# Review of a minibinder for an Acidiphilium lipoprotein

The starting design was a 65-residue minibinder aimed at an ABC-type transport auxiliary lipoprotein component domain-containing protein from Acidiphilium.

Target sequence: MNRWLCLFGVALVLTGCAPTPTTYLTLAPMPGPTKPIASPPLAIAKVMMPAAIDRLYLTSATGQTTLHVADHARWAAPLDGEAQNTLADDLAQRLPDTTVLHPGDATPPRGTRLVSVNVTRFLPEHSQVVLNADWRIAARHHHRTIAAGRDHIVIPSADTPAARASAMSAALSHLADHMVARLNH

Starting binder: DRNYAFRRDADGRIYLYQRRARKRAYARPFRLDGRDYYVFAFDLEEDGFPYGETRVYPAAEVEAA

The two are predicted to dock like this:
Amino acid sequence: MNRWLCLFGVALVLTGCAPTPTTYLTLAPMPGPTKPIASPPLAIAKVMMPAAIDRLYLTSATGQTTLHVADHARWAAPLDGEAQNTLADDLAQRLPDTTVLHPGDATPPRGTRLVSVNVTRFLPEHSQVVLNADWRIAARHHHRTIAAGRDHIVIPSADTPAARASAMSAALSHLADHMVARLNH
Amino acid sequence: DRNYAFRRDADGRIYLYQRRARKRAYARPFRLDGRDYYVFAFDLEEDGFPYGETRVYPAAEVEAA
Repeated sequence: MNRWLCLFGVALVLTGCAPTPTTYLTLAPMPGPTKPIASPPLAIAKVMMPAAIDRLYLTSATGQTTLHVADHARWAAPLDGEAQNTLADDLAQRLPDTTVLHPGDATPPRGTRLVSVNVTRFLPEHSQVVLNADWRIAARHHHRTIAAGRDHIVIPSADTPAARASAMSAALSHLADHMVARLNH
Repeated sequence: DRNYAFRRDADGRIYLYQRRARKRAYARPFRLDGRDYYVFAFDLEEDGFPYGETRVYPAAEVEAA
């Protein structure tokens, strides 16, 4: 009788030491104000990121020269690709009369404009997310600049991985608003 | 943050003052994950669309200031 209770007790102890599960994160597009511009197609190309933040695991700033890399929260796909696709979706929603091409689409139509983004900062920083980006929309022919900007966006965030990914998604949605604001100039 | 301060104009409207650039941005509502925030865009196009610098704060923090 007591041998079976001892074996059951040992099994309970072993099951109590389960490892901490990994949270897989994505970015999500967020709707914003539309601008019904009948523009040539936009192709989202190069999203450049610093290597320090273009990592599988969620990375946050803890000081001016210090980073924290999460142990149990990671991007489901590379962050630069997540940002590129999310930005394409955000722009498509805001520009109902403009075709927005995603990465890997076939040969773009004649007159397609190239959207290039250089991210210099895109991470949680204490109780906020910071996005710093330089961007340019250019005609493919002669690389003529149609619109460009240098943007700094700060979103408050709770300290959970999900809240940080949500705030990072909101930062990209505001970047899309900034791009749309300048597209016809 | 010492670079930013919440202030009110003569009409009682809340704005965020940026000391280094000597700019102000007026509050606009924003919701995220069912919570209320204010958006402060320091640079606006002629048609009112934002660009440049945008900062977002919880509505309760702004209203308490």

All structures and binding outcomes here came from computation, not measurement.

The binder's sixth strand paired with a target strand, with binder G52, T54 and V56 making backbone hydrogen bonds to target H152 and V154. Its fourth and fifth strands lay against the neighbouring helical surface, around target A170, H174 and A181. This design was the first reference, the design against which mutants were compared.

## 1. Positions 32 and 53

With L to Y at position 32 and E to L at position 53, predicted binding diminished. Binder L32 had rested on target M30 and A170, and binder E53 on target H152. The mutant could not be placed confidently, and neither mutation could be blamed alone.

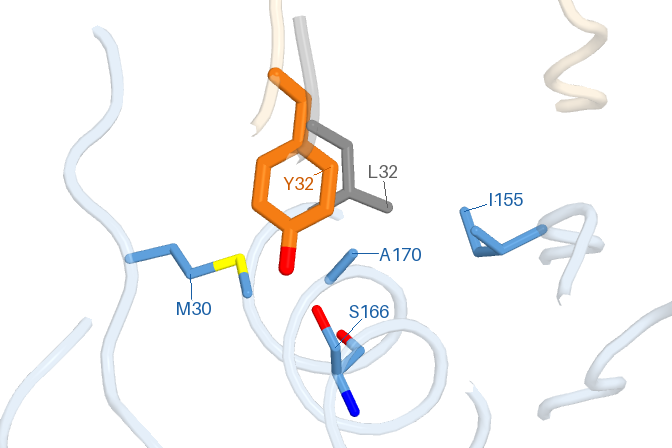
L to Y at position 32, overlaid near target M30 and A170, with the old side chain gray, the new one orange and target residues blue. Here and below, any dashes link polar atoms that lie close in one sampled model; the text counts only contacts that most of the models share.

## 2. Position 37

The mutant with Y to V at position 37 was predicted to bind less tightly than the reference. The tyrosine, on the fifth strand, had lain against target P156, and no reliable pose emerged without it. Aromatic rings stack well on proline, which valine may have been too short to reach.

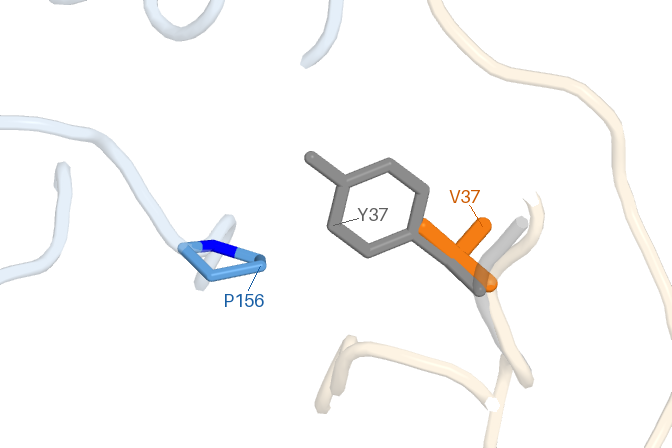
Y to V at position 37, overlaid beside target P156.

## 3. Position 55

Against the reference, R to A at position 55 gave weaker predicted binding. The arginine had leaned on target V154 across the paired strands. The mutant's placement was uncertain, but alanine plausibly removed nonpolar cover supplied by arginine's long stem.

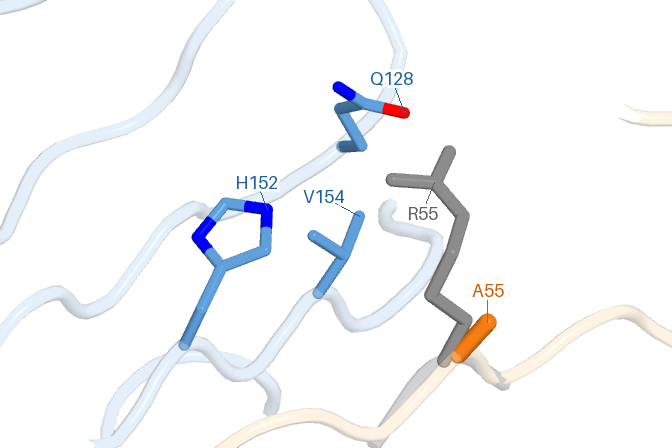
R to A at position 55, overlaid near target H152 and V154.

## 4. Positions 32 and 53

L to I at position 32 with E to D at position 53 yielded a binder expected to grip less firmly. Even these conservative mutations left no dependable pose. Earlier branching might have fitted target M30 and A170 poorly, or the shorter acid might have missed target H152.

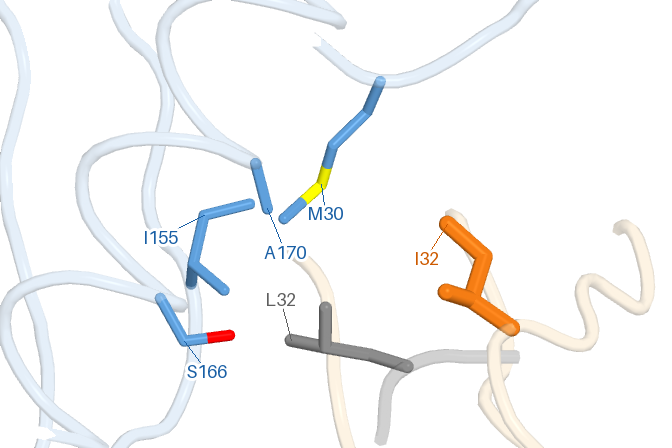
L to I at position 32, overlaid near target M30 and A170.

## 5. Positions 32 and 33

Predicted affinity after L to V at position 32 and D to H at position 33 was lower. Valine shortened the side chain facing target M30 and A170, while histidine replaced a loop aspartate hydrogen-bonded to target S166. The complex was unresolved, and either mutation could have been responsible.

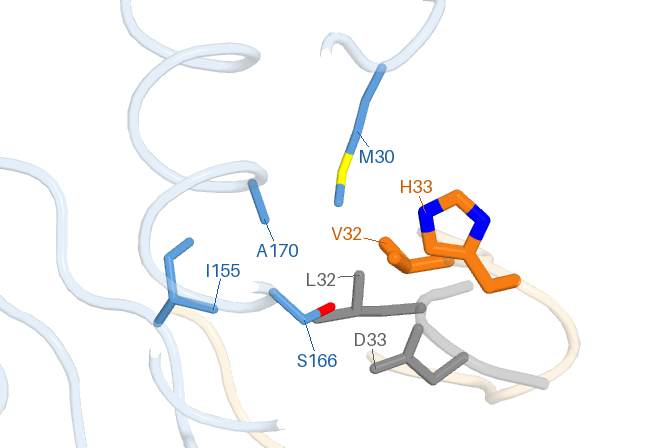
L to V at position 32 and D to H at position 33, overlaid near target M30, S166 and A170.

## 6. Position 53

With E to R at position 53 alone, modelled binding declined. No trustworthy pose was found. Glutamate's contact with target H152 apparently depended on its size or charge, although the contacts did not show which.

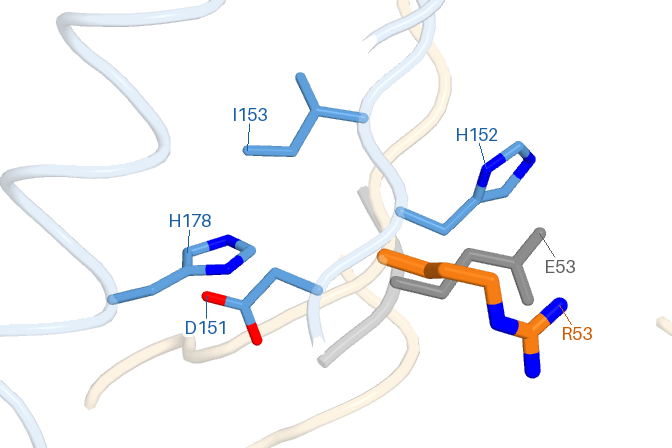
E to R at position 53, overlaid near target D151, H152 and H178.

## 7. Position 56

The mutant with V to A at position 56 was predicted to bind far more tightly and became the reference. Alanine kept the backbone hydrogen bonding to target V154 but gave up valine's packing on target I155 and P156. Binder G52 also lost its hydrogen bond to target H178. These losses did not explain the gain, though a smaller side chain may have let the strands settle together more comfortably.

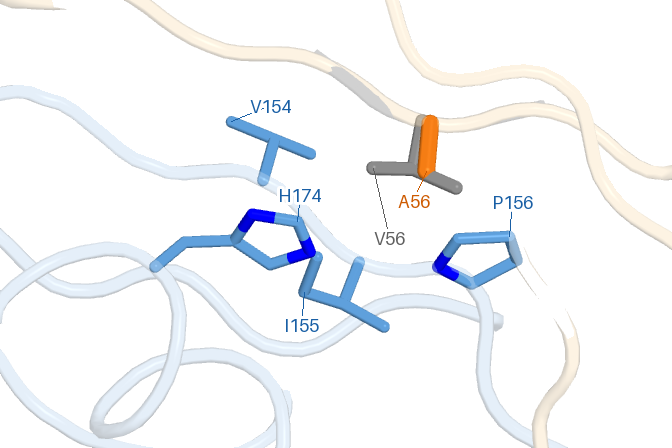
V to A at position 56, beside target V154, I155 and P156.

## 8. Positions 30 and 56

F to L at position 30 with A to G at position 56 gave far weaker predicted binding than the reference. Binder residue 30 moved from target H174 to I155, while glycine retained the pairing with target V154. New contacts, including binder L32 on target A167 and a hydrogen bond from binder R55 to target H152, did not compensate. The lost ring or glycine's flexibility could have been costly.

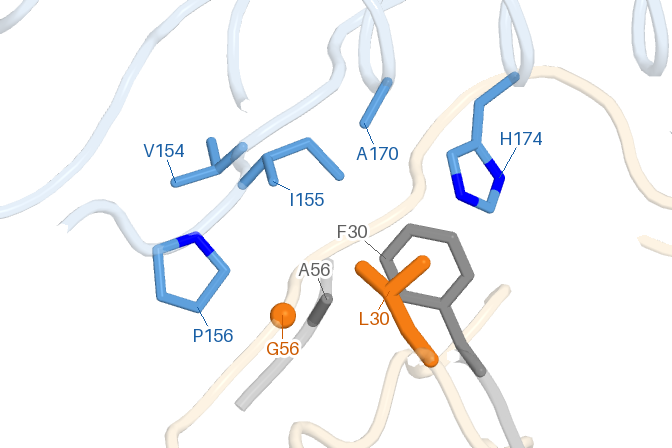
F to L at position 30 and A to G at position 56, near target V154, I155 and H174.

## 9. Position 51

Y to E at position 51 yielded a binder expected to grip much less firmly. The tyrosine, on the sixth strand, had rested against target R182. Glutamate might have paired with that arginine, but no convincing pose formed, suggesting that the ring's broad surface mattered more.

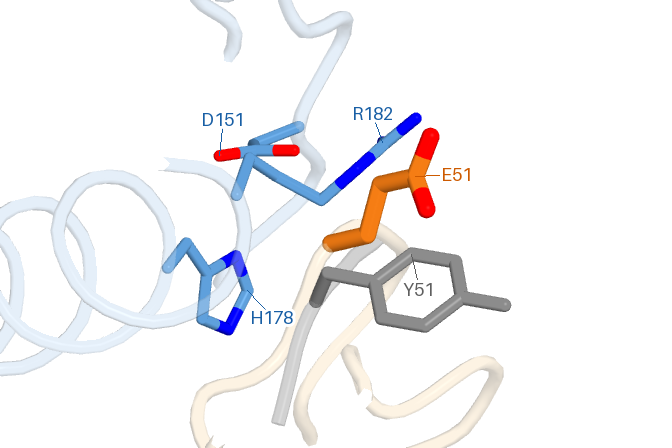
Y to E at position 51, overlaid near target D151, H178 and R182.

## 10. Position 30

Predicted affinity after F to Y at position 30 was much lower. Phenylalanine had touched target H174, and the mutant's binding mode was unclear. The added hydroxyl may have lacked room or a hydrogen-bond partner.

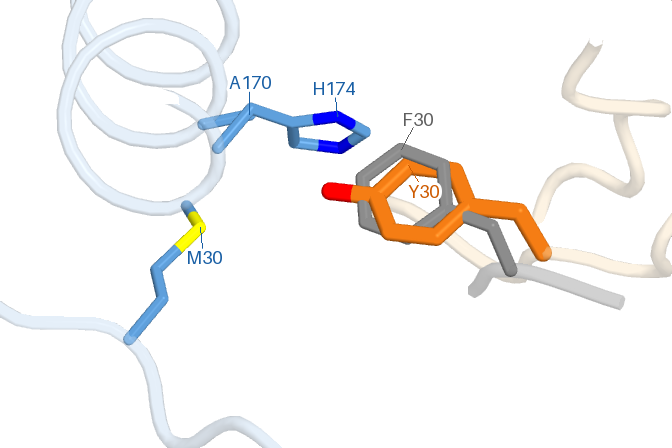
F to Y at position 30, near target M30, A170 and H174.

## 11. Position 45

With E to Y at position 45, computed binding diminished. Tyrosine still touched target A181 and H185, but the salt bridge to target R182 became simple packing. Binder D47 traded its salt bridge with target K35 for a hydrogen bond to H185, and binder F49 left target P33 and V180. The lost charge pair or this wider disturbance may have caused the decline.

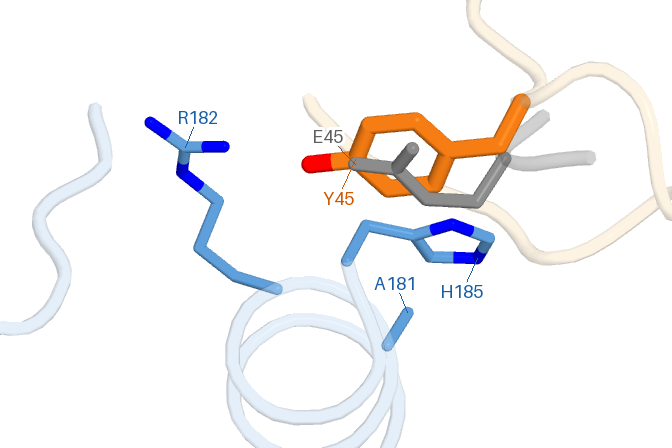
E to Y at position 45, beside target A181, R182 and H185.

## 12. Position 49

The mutant with F to L at position 49 was predicted to bind less tightly. Phenylalanine had spanned target P33, K35, V180 and A181, whereas leucine reached only K35 and A181. The smaller side chain probably left part of this patch uncovered.

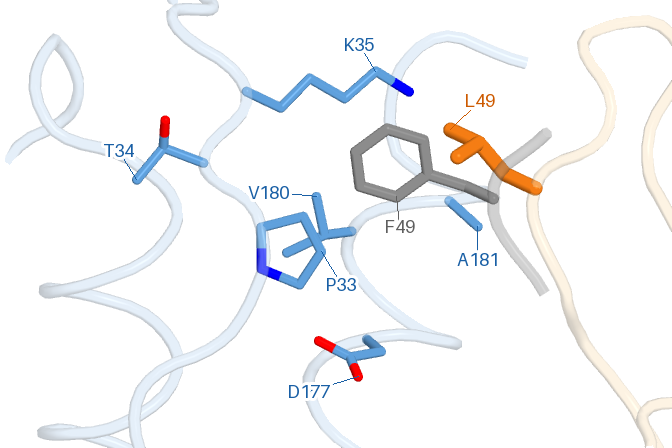
F to L at position 49, near target P33, K35, V180 and A181.

## 13. Positions 45 and 53

E to D at position 45 with E to R at position 53 gave far weaker predicted binding, with no credible pose. Aspartate shortened the acid that had reached target R182. Arginine, replacing the contact with target H152, had already fared poorly alone in the starting design, so aspartate's share was unknown.

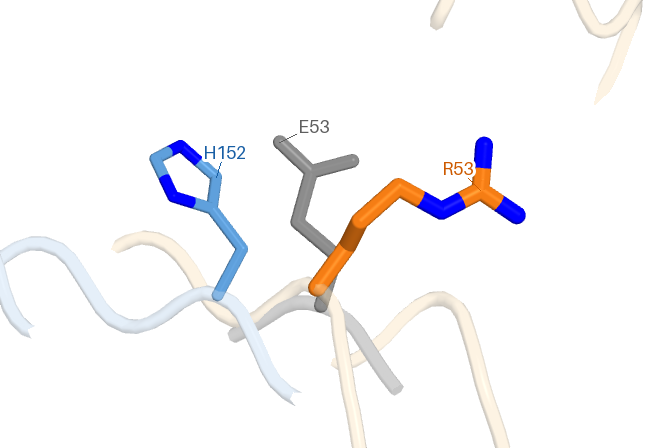
E to R at position 53, overlaid beside target H152.

## 14. Position 47

D to A at position 47 yielded a binder expected to grip far more firmly, and it became the reference. This loop residue lost its salt bridge with target K35, and alanine made no lasting contact. The pose shifted: binder E45 left target A181, and binder F49 left target P33 and K35. Meanwhile, binder R28 gained a hydrogen bond to target H174 and a salt bridge with D177, and binder L32 reached target A167. The old charge pair may have held the binder in a less favorable position.

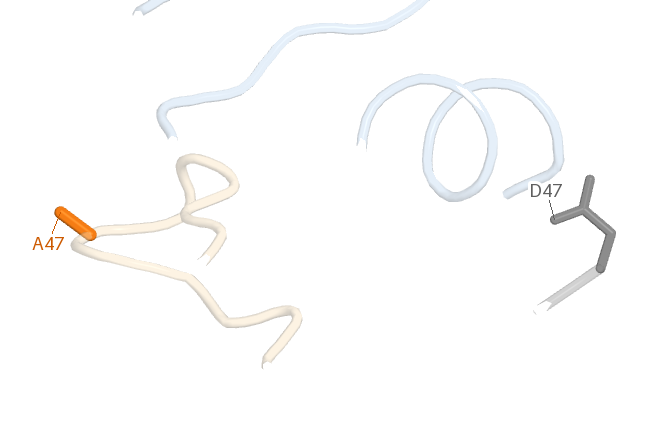
D to A at position 47, with the old binder laid onto the new pose.

## 15. Positions 18 and 52

Predicted affinity after Q to S at position 18 and G to R at position 52 was higher, and both mutations were kept. Position 18, on the second strand, had no persistent target contact before or after. Arginine retained glycine's backbone bonds to target R150 and H152 and added packing on H178, while binder D43 lost its bonds to target H178 and R182. The added packing was a plausible cause, but neither mutation was tested alone.

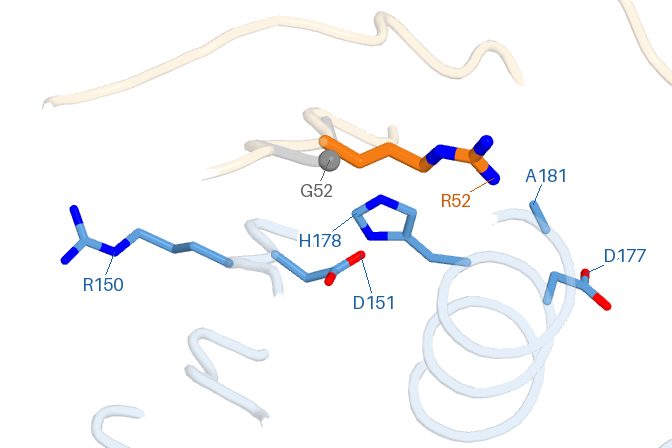
G to R at position 52, near target R150, D151, D177 and H178.

## What the predictions favor

The last mutant was the best overall, with a confidently modelled interface and far stronger predicted binding than the start. It carried S18, A47, R52 and A56.

Final binder: DRNYAFRRDADGRIYLYSRRARKRAYARPFRLDGRDYYVFAFDLEEAGFPYRETRAYPAAEVEAA

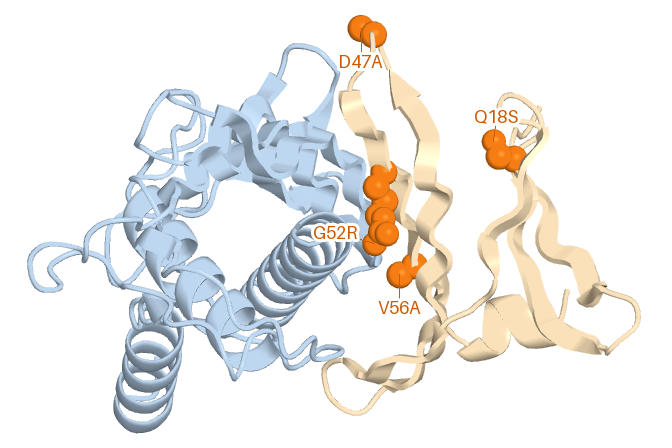
The final complex, with the target pale blue, the binder pale orange and side chains differing from the start as orange spheres.

The predictions favor a strand pairing with target R150, H152 and V154 through the backbones of binder positions 50, 52, 54 and 56. Along it, they favor aromatic Y51, glutamate at 53 against target H152, a long side chain at 55 over target V154, and small alanine at 56. Arginine at 52, against target H178, was favored alongside serine at 18.

Around that strand, the final model used binder Y37's ring on target P156, nonpolar L32 on target M30 and A170, and a hydrogen bond from binder D33 to target S166. Salt bridges joined binder R28 to target D177 and binder E46 to target R150.

The predictions argue against restoring aspartate at binder position 47 or valine at 56, trimming 37 or 55, and placing glutamate at 51 or arginine at 53. Replacing binder F30, E45 or F49 was also unfavorable, but those tests preceded the pose shift, and none of the three was among the final contacts.